Substitutions in a nanobody against a leotiomyceta N-acetyltransferase domain-containing protein

Target sequence: MAHMSSQTWQRDDFYISTDSSSIPLQQLNELFGQEDFSWGKPLAESQLRAMMDSSVCFALFKGHPSAAAPQLVGLGRWITDHVTVVYVNDIYVNKEYRGMGLARWMLECMDDKLKMLPDLRGTIMIVEKDTPTEQLYRKHFAMEDLAAPSILLDRKGPGSTS

Starting nanobody, 126 residues: EVQLLESGGGLVQAGDSLRLSCAASGRTSSIGKMGWFRQAPGKEREFVAAIYWKDGSTYYADSVKGRFTISRDNAKNTVYLQMNSLKPEDTAIYYCAAREPVHGLMIAGGLEYRYWGQGTQVTVSS

Backbone model:
Amino acid sequence: MAHMSSQTWQRDDFYISTDSSSIPLQQLNELFGQEDFSWGKPLAESQLRAMMDSSVCFALFKGHPSAAAPQLVGLGRWITDHVTVVYVNDIYVNKEYRGMGLARWMLECMDDKLKMLPDLRGTIMIVEKDTPTEQLYRKHFAMEDLAAPSILLDRKGPGSTS
Amino acid sequence: EVQLLESGGGLVQAGDSLRLSCAASGRTSSIGKMGWFRQAPGKEREFVAAIYWKDGSTYYADSVKGRFTISRDNAKNTVYLQMNSLKPEDTAIYYCAAREPVHGLMIAGGLEYRYWGQGTQVTVSS
Repeated sequence: MAHMSSQTWQRDDFYISTDSSSIPLQQLNELFGQEDFSWGKPLAESQLRAMMDSSVCFALFKGHPSAAAPQLVGLGRWITDHVTVVYVNDIYVNKEYRGMGLARWMLECMDDKLKMLPDLRGTIMIVEKDTPTEQLYRKHFAMEDLAAPSILLDRKGPGSTS
Repeated sequence: EVQLLESGGGLVQAGDSLRLSCAASGRTSSIGKMGWFRQAPGKEREFVAAIYWKDGSTYYADSVKGRFTISRDNAKNTVYLQMNSLKPEDTAIYYCAAREPVHGLMIAGGLEYRYWGQGTQVTVSS
């Protein structure tokens, strides 16, 4: 219950919030429409709201939580039953704010909430192999290869950019 | 295993047009998107335009919107950059780039273009 309540972390001129009502839908779609957001595209606002309502969104904002106009500059998103599994998706930081440790900070915020799930069976993500971000997730989010003999199977949907 | 070859660069006057081409060869079934970047002397490489292979969606840097158009010819595995109303600040080496399709559930970070051409010089005199 407390681990599913909205939470805010603040560092320097940035804050992260899990309060999905605080996320401006237009700004979220602008983020999804960035050229280097290659795994997805903007959604109709009704679908975007449905997505957010079924997710835990770690929204990264520039400025202070009390500011009148929020400025969304990054995202991380969980698809979860809030008990046994977390799938991590949509980790993105706008280009102008990269190199400031903000993605690592978001992973630390995620780790805080994962530790509040006593029945968690596992956390899953799909990352591009042999990249600096793969090493970030291994080193700072304790992610490991899927243990043999297990394999991952997928089925592409109509919304796939591949 | 994808090779990219740019052509069409040259010296032109401000206000002129140029069309760059980038032919892809090798395992071209691995292409998910292609794009153009440019690098002026003493500056970092910057994004210019991109086109997604599956649905033809296009993206442009603000500095070139309305003047440049990216397009493709799927039969020839070729992308084009039509550059109109050229300015001296468009002077740069232009690089073609490509990458594989991205898994729809893949998270961000490290999603760089994997394949790069040698570049073609565009010089716009005032």

The site on the target took in loop residues 34–41, the stretch from Tyr87 to Tyr92, Met125 to Glu128, helical Thr133 and Tyr137, and the C-terminal region from Asp154 to Ser162. Numbering is sequential along each chain and follows no antibody scheme. All structures and binding outcomes here were computed, not measured. The starting nanobody could not be placed reliably on the target.

The first step made Lys33Tyr in CDR1 and Leu111Ser in CDR3, and the predicted effect on binding was negative. Neither design had a dependable pose, so no contact explained the decline.

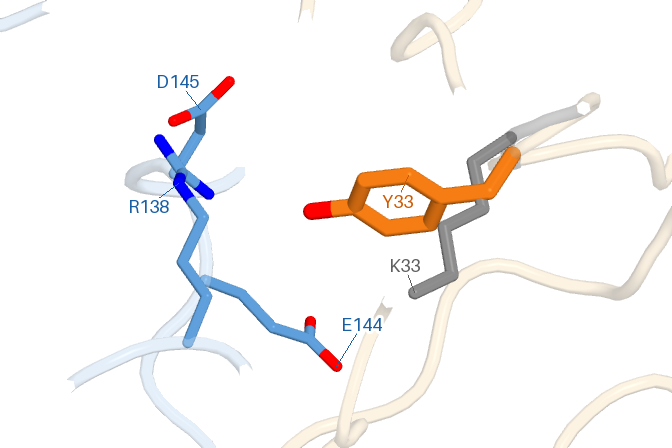
Lys33Tyr with the old binder overlaid on the new pose, showing the old side chain in gray, the new in orange, and target Arg138, Glu144 and Asp145 in blue. Dashes in these pictures mark polar contacts in a single prediction; some don't hold up in repeat predictions, and the text doesn't count them.

With Ile107Gln and Glu112Arg in CDR3, modelled binding came out weaker than for the starting design. The pair added polarity and reversed a charge, but the binder's placement stayed uncertain.

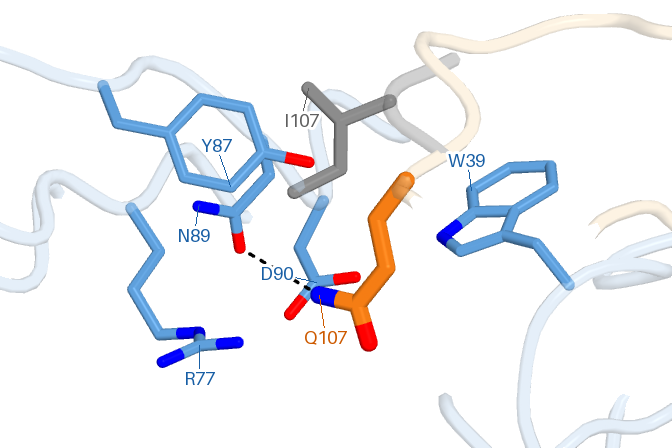
Ile107Gln near target Trp39, Tyr87, Asn89 and Asp90, with the old binder overlaid on the new pose.

His103Asp, Gly110Val and Tyr113Arg, all in CDR3, were predicted to impair binding. Again there were no trustworthy contacts to interpret, and the starting sequence stayed in place.

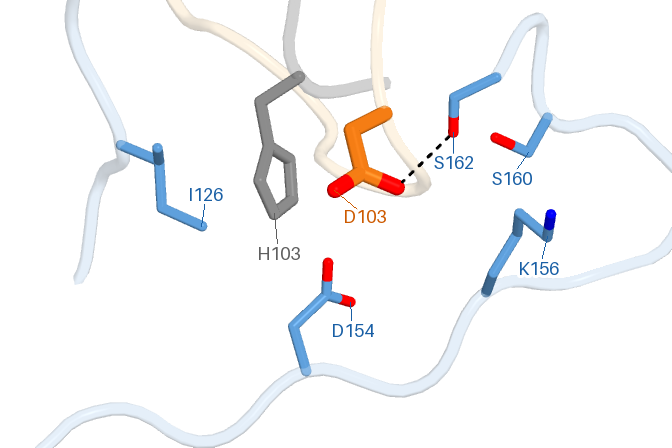
His103Asp with target Ile126, Asp154 and Lys156.

Introduced into CDR3, Gly104Asp and Ile107Gln gave an improved predicted affinity and were kept. A credible pose appeared. Asp104 hydrogen-bonded to target Ser160, Thr161 and Ser162, whose hydroxyls suit a carboxylate. Gln107 lay against target Asn89, Met125, Val127 and Tyr137, bonded to the backbone of Asp90 and Ile91, and paired its own backbone with Ile126. Gln107 had not sufficed alongside Arg112, which hinted that Asp104 mattered, though neither was tested alone.

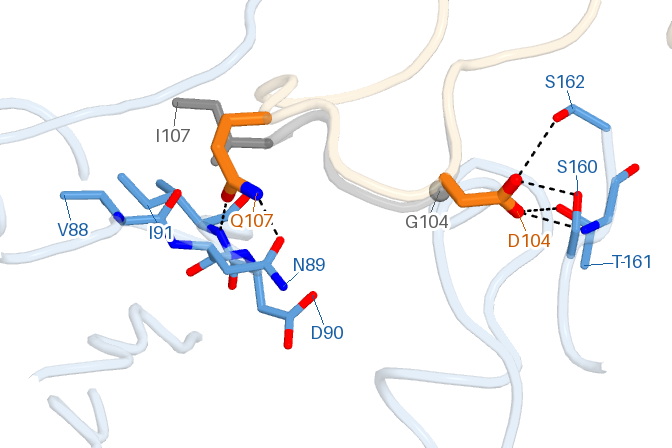
Ile107Gln and Gly104Asp with target Asn89, Asp90, Ile91 and Ser160 to Ser162.

The binder was next changed by Leu111Ile and Arg114Leu in CDR3, and a predicted impairment followed. Leu111 had rested on target Asp36, and Arg114 had formed a salt bridge with target Glu128. The pose became unreliable, perhaps because leucine could not replace that charge pairing.

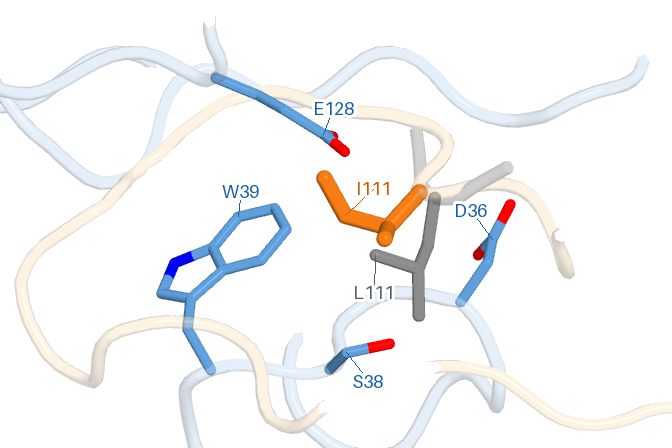
Leu111Ile with target Asp36, Ser38 and Trp39.

Once Tyr52Ala and Lys54Gly were introduced in CDR2, the binder was predicted to be neither tighter nor weaker. Tyr52 had hydrogen-bonded to target Glu35 and Ser38, and Lys54 to the Ser162 backbone. Ala52 made no lasting contact and Gly54 only grazed target Thr161, so the original side chains seemed dispensable at this stage. The pair was not adopted.

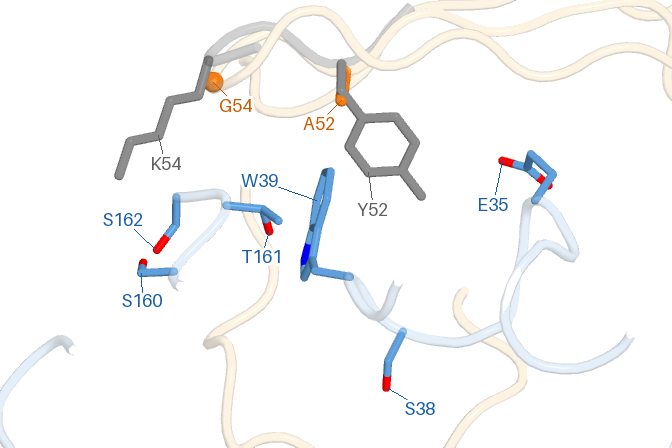
Tyr52Ala and Lys54Gly with target Glu35, Ser38, Thr161 and Ser162.

The predicted effect of His103Gly, Leu105Ile and Ala108Leu in CDR3 was strongly negative. His103 had hydrogen-bonded to target Asp154, the Leu105 backbone had bonded to Tyr87, and Ala108 had sat lightly among Trp39, Ile91, Thr133 and Tyr137. Losing the histidine bond or crowding position 108 could each have unsettled the pose, which was no longer well defined.

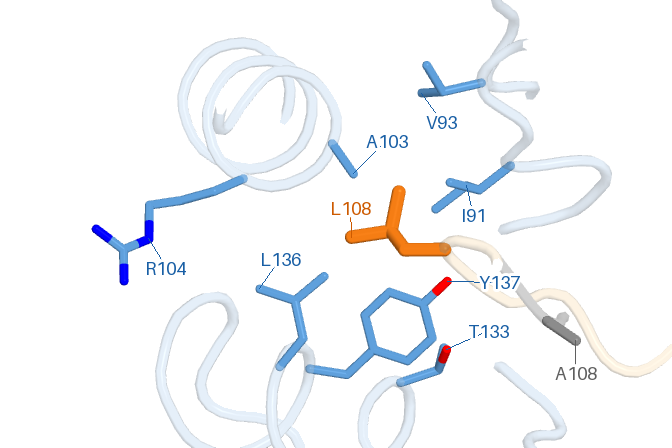
Ala108Leu, overlaid on the earlier pose, with target Ile91, Thr133 and Tyr137.

With Tyr59Ile in CDR2 and Tyr113Trp in CDR3, computed binding came out weaker than for the best design so far. Both tyrosines had met target Glu35, Tyr59 by packing and Tyr113 through a hydrogen bond. The more hydrophobic replacements may have suited that acidic residue poorly, and no dependable pose remained.

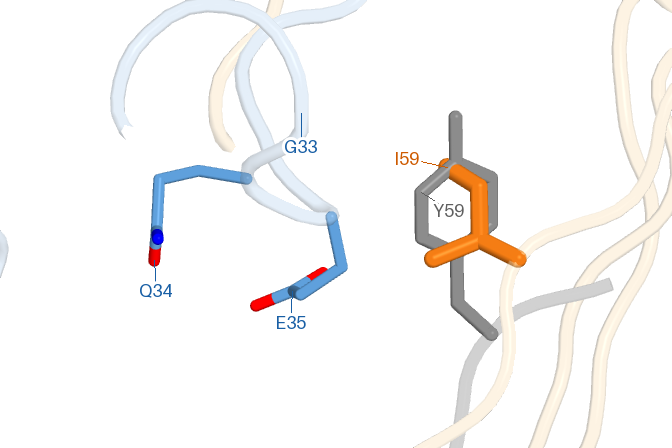
Tyr59Ile with target Gly33, Gln34 and Glu35.

Tyr59Lys in CDR2, with Leu105Asn and Gln107Ala in CDR3, was predicted to improve binding, and all three were carried forward. Where tyrosine had only leaned on target Glu35, Lys59 also hydrogen-bonded to the backbone of Gln34, Phe37 and Gly40, as suits an amine among loop carbonyls. Asn105 kept the backbone bond to target Tyr87 and added packing there. Ala107 paired its backbone with target Asp90, Ile91 and Ile126, and neighboring binder Met106 gained a backbone bond to Asp90. The smaller side chain may have let the main chains approach more closely.

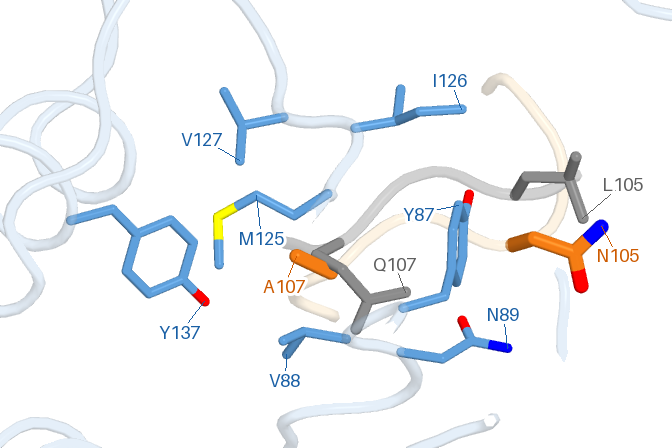
Gln107Ala and Leu105Asn with target Tyr87, Asn89, Met125, Ile126 and Tyr137.

Introduced into CDR3, Met106Tyr and Ala107Ile gave a severely compromised predicted affinity. Met106 had fitted against target Trp39 and Ile126 to Glu128, and Ala107 against Met125 and Tyr137. The model could no longer place the binder, plausibly because a rigid ring and a branched side chain obstructed the backbone pairing.

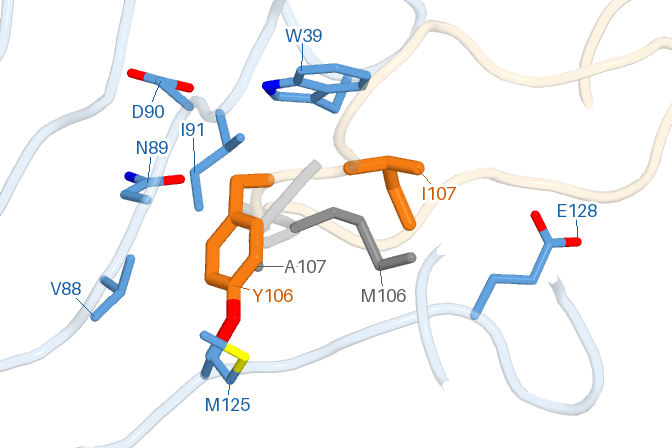
Met106Tyr and Ala107Ile with target Trp39, Asp90, Ile91 and Met125.

The binder was then changed by Lys59Tyr, Asp104Gly and Ala107Leu, and a large predicted impairment followed, with no reliable pose. The step removed the amine that bonded to the target's 34–40 loop and the carboxylate that held Ser160 to Ser162 and formed a salt bridge with Lys156. It also enlarged position 107, so the cause could not be singled out.

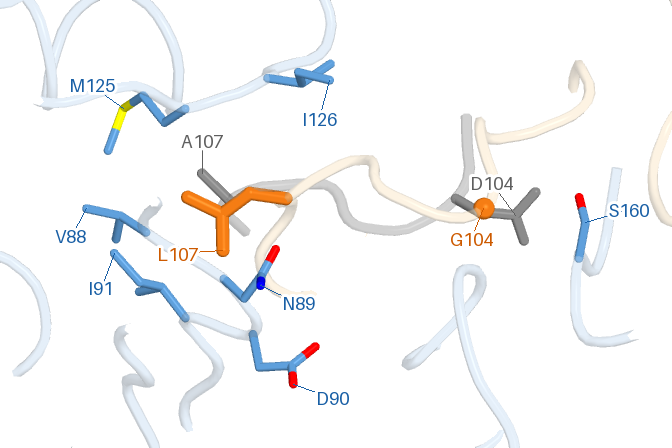
Ala107Leu and Asp104Gly with target Asp90, Ile91, Ile126 and Ser160.

Once Arg99Ser and Ala107His were introduced in CDR3, the binder became much weaker in the prediction and lost its defined placement. Serine could not keep the salt bridge from Arg99 to target Glu128, and histidine put a ring where alanine had allowed close backbone contact. Either could have been responsible.

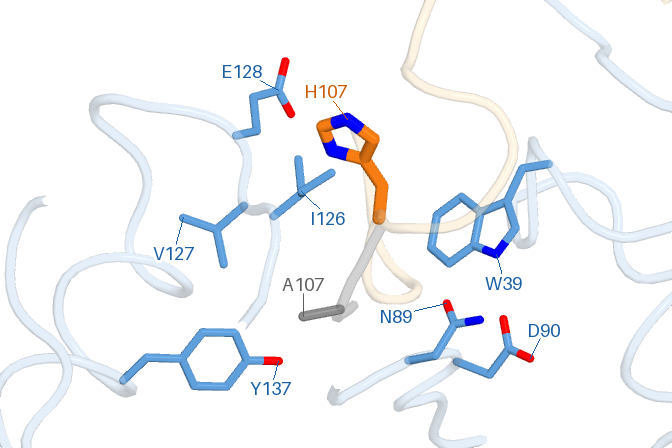
Ala107His, overlaid on the earlier pose, with target Asn89, Asp90, Ile126 and Tyr137.

The predicted effect of Asp55Ile in CDR2, with Gly110Phe and Leu111Val in CDR3, was positive, and the set was retained. Asp55 had scarcely reached target Lys41, whereas Ile55 packed against Thr161. Gly110 had offered only a backbone bond to target Asp36, while Phe110 laid a ring against Asp36 and Tyr92. Val111 kept its backbone bond to Asp36 and shifted its packing from Trp39 to Ser38. Added nonpolar contact was a plausible source of the gain.

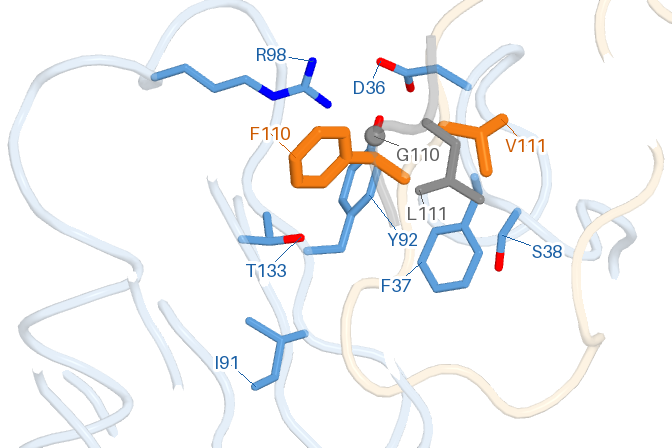
Gly110Phe and Leu111Val with target Asp36, Ser38 and Tyr92.

With Tyr52Leu in CDR2, and Asn105Tyr and Gly109Arg in CDR3, modelled binding came out weaker than for the best design so far. Leu52 still touched target Thr161, Tyr105 added packing on Ile126, and Arg109 kept glycine's backbone bonds to Ser38 and Ile91 while forming a salt bridge with Asp90. However, binder Asp104 lost contact with target Trp39, and Ala108 lost its backbone bond to Tyr137. The extra bulk may have displaced the loop.

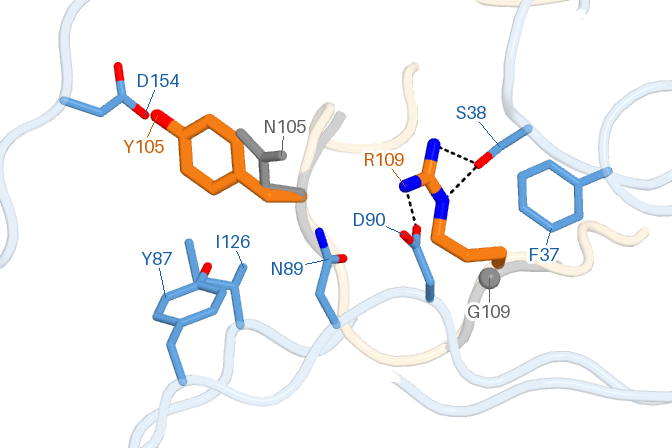
Gly109Arg and Asn105Tyr with target Ser38, Tyr87, Asp90 and Ile126.

Tyr52Asp in CDR2 and Ala108Pro in CDR3 were predicted to impair binding. Position 52 moved from target Thr161 to Ser162. Pro108 packed against target Val127, Thr133 and Tyr137 but lacked alanine's backbone bond to Tyr137, consistent with proline having no amide hydrogen. Binder Lys33 also lost its bond to target Glu35, and new bonds elsewhere apparently did not compensate.

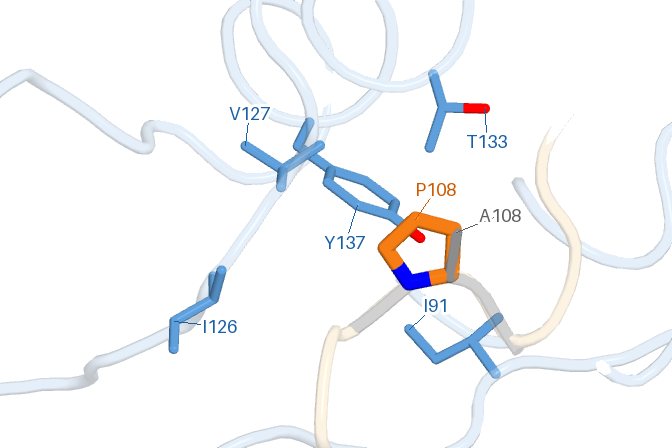
Ala108Pro with target Val127, Thr133 and Tyr137.

Introduced into the binder, Tyr52Asn, Lys54Ala and Ala107Pro gave a far lower predicted affinity and an uncertain pose. Tyr52 and Lys54 had lain against target Thr161 and Ser162. Since trimming both had been tolerated earlier, the likelier cause was proline, which could not donate a backbone hydrogen bond at 107.

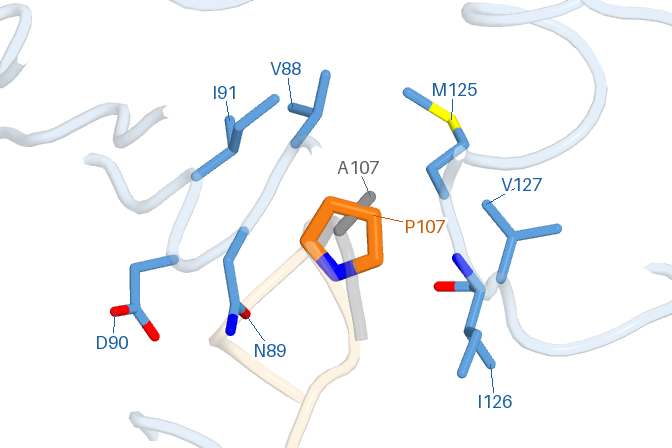
Ala107Pro with target Asp90, Ile91 and Ile126.

The binder was changed by Ser57Asn in CDR2 and Val102Leu in CDR3, and a predicted enhancement followed, so both were kept. Ser57 had made no stable contact, whereas Asn57 hydrogen-bonded to the backbone of target Gly40. Leu102 packed against target Glu128, which valine had only brushed. Binder Tyr52 also settled against target Trp39 and Gly40. Both longer side chains seemed to bridge small gaps.

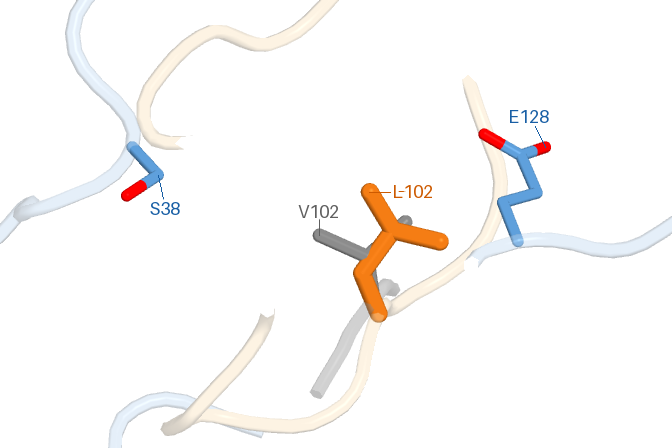
Val102Leu with target Ser38 and Glu128.

Once Asp104Gly, Phe110Gly and Tyr113Lys were introduced in CDR3, the binder was predicted to be much weaker and could not be placed with confidence. Tyr113 had hardly touched target Glu35, so the likelier losses were the Asp104 bonds to target Ser160 through Ser162 and the Phe110 packing against Asp36, Tyr92 and Thr133.

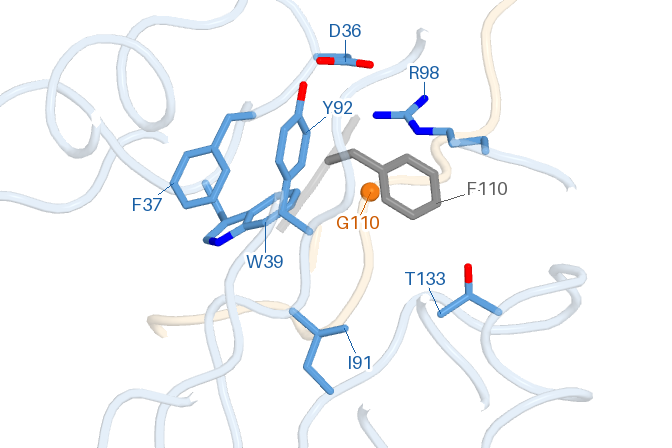
Phe110Gly with target Asp36, Tyr92 and Thr133.

The best design overall carried Asp55Ile, Ser57Asn, Tyr59Lys, Val102Leu, Gly104Asp, Leu105Asn, Ile107Ala, Gly110Phe and Leu111Val. Its predicted binding was far better than at the start, although the modelled interface was only moderately confident.

Final sequence: EVQLLESGGGLVQAGDSLRLSCAASGRTSSIGKMGWFRQAPGKEREFVAAIYWKIGNTKYADSVKGRFTISRDNAKNTVYLQMNSLKPEDTAIYYCAAREPLHDNMAAGFVEYRYWGQGTQVTVSS

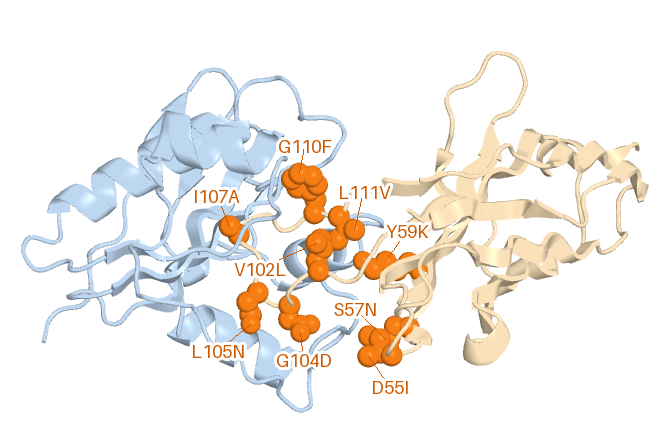
The final complex, with the target pale blue, the binder pale orange and side chains differing from the start as orange spheres.

For this target, the predictions favored a CDR3 whose backbone, from 105 to 111, hydrogen-bonded to target Tyr87, Asp90, Ile91, Ile126, Tyr137, Ser38 and Asp36. That suggested flexible methionine at 106 and small residues at 107 to 109. Around this core they favored aspartate at 104 for the target's C-terminal hydroxyls, histidine at 103 for Asp154, arginines at 99 and 114 with leucine at 102 for Glu128, and an aromatic ring at 110 for Tyr92. In CDR2 they favored lysine at 59 and asparagine at 57 to bond with the backbone of the target's 34–40 loop, and a nonpolar residue at 55.

These preferences were inferred from grouped substitutions. The changes the predictions most disfavored were branched or ring side chains at 107, where only alanine and unbranched glutamine accompanied computed gains, along with proline at 107 or 108, bulk at 108 or 109, and removal of Asp104 or either arginine facing target Glu128.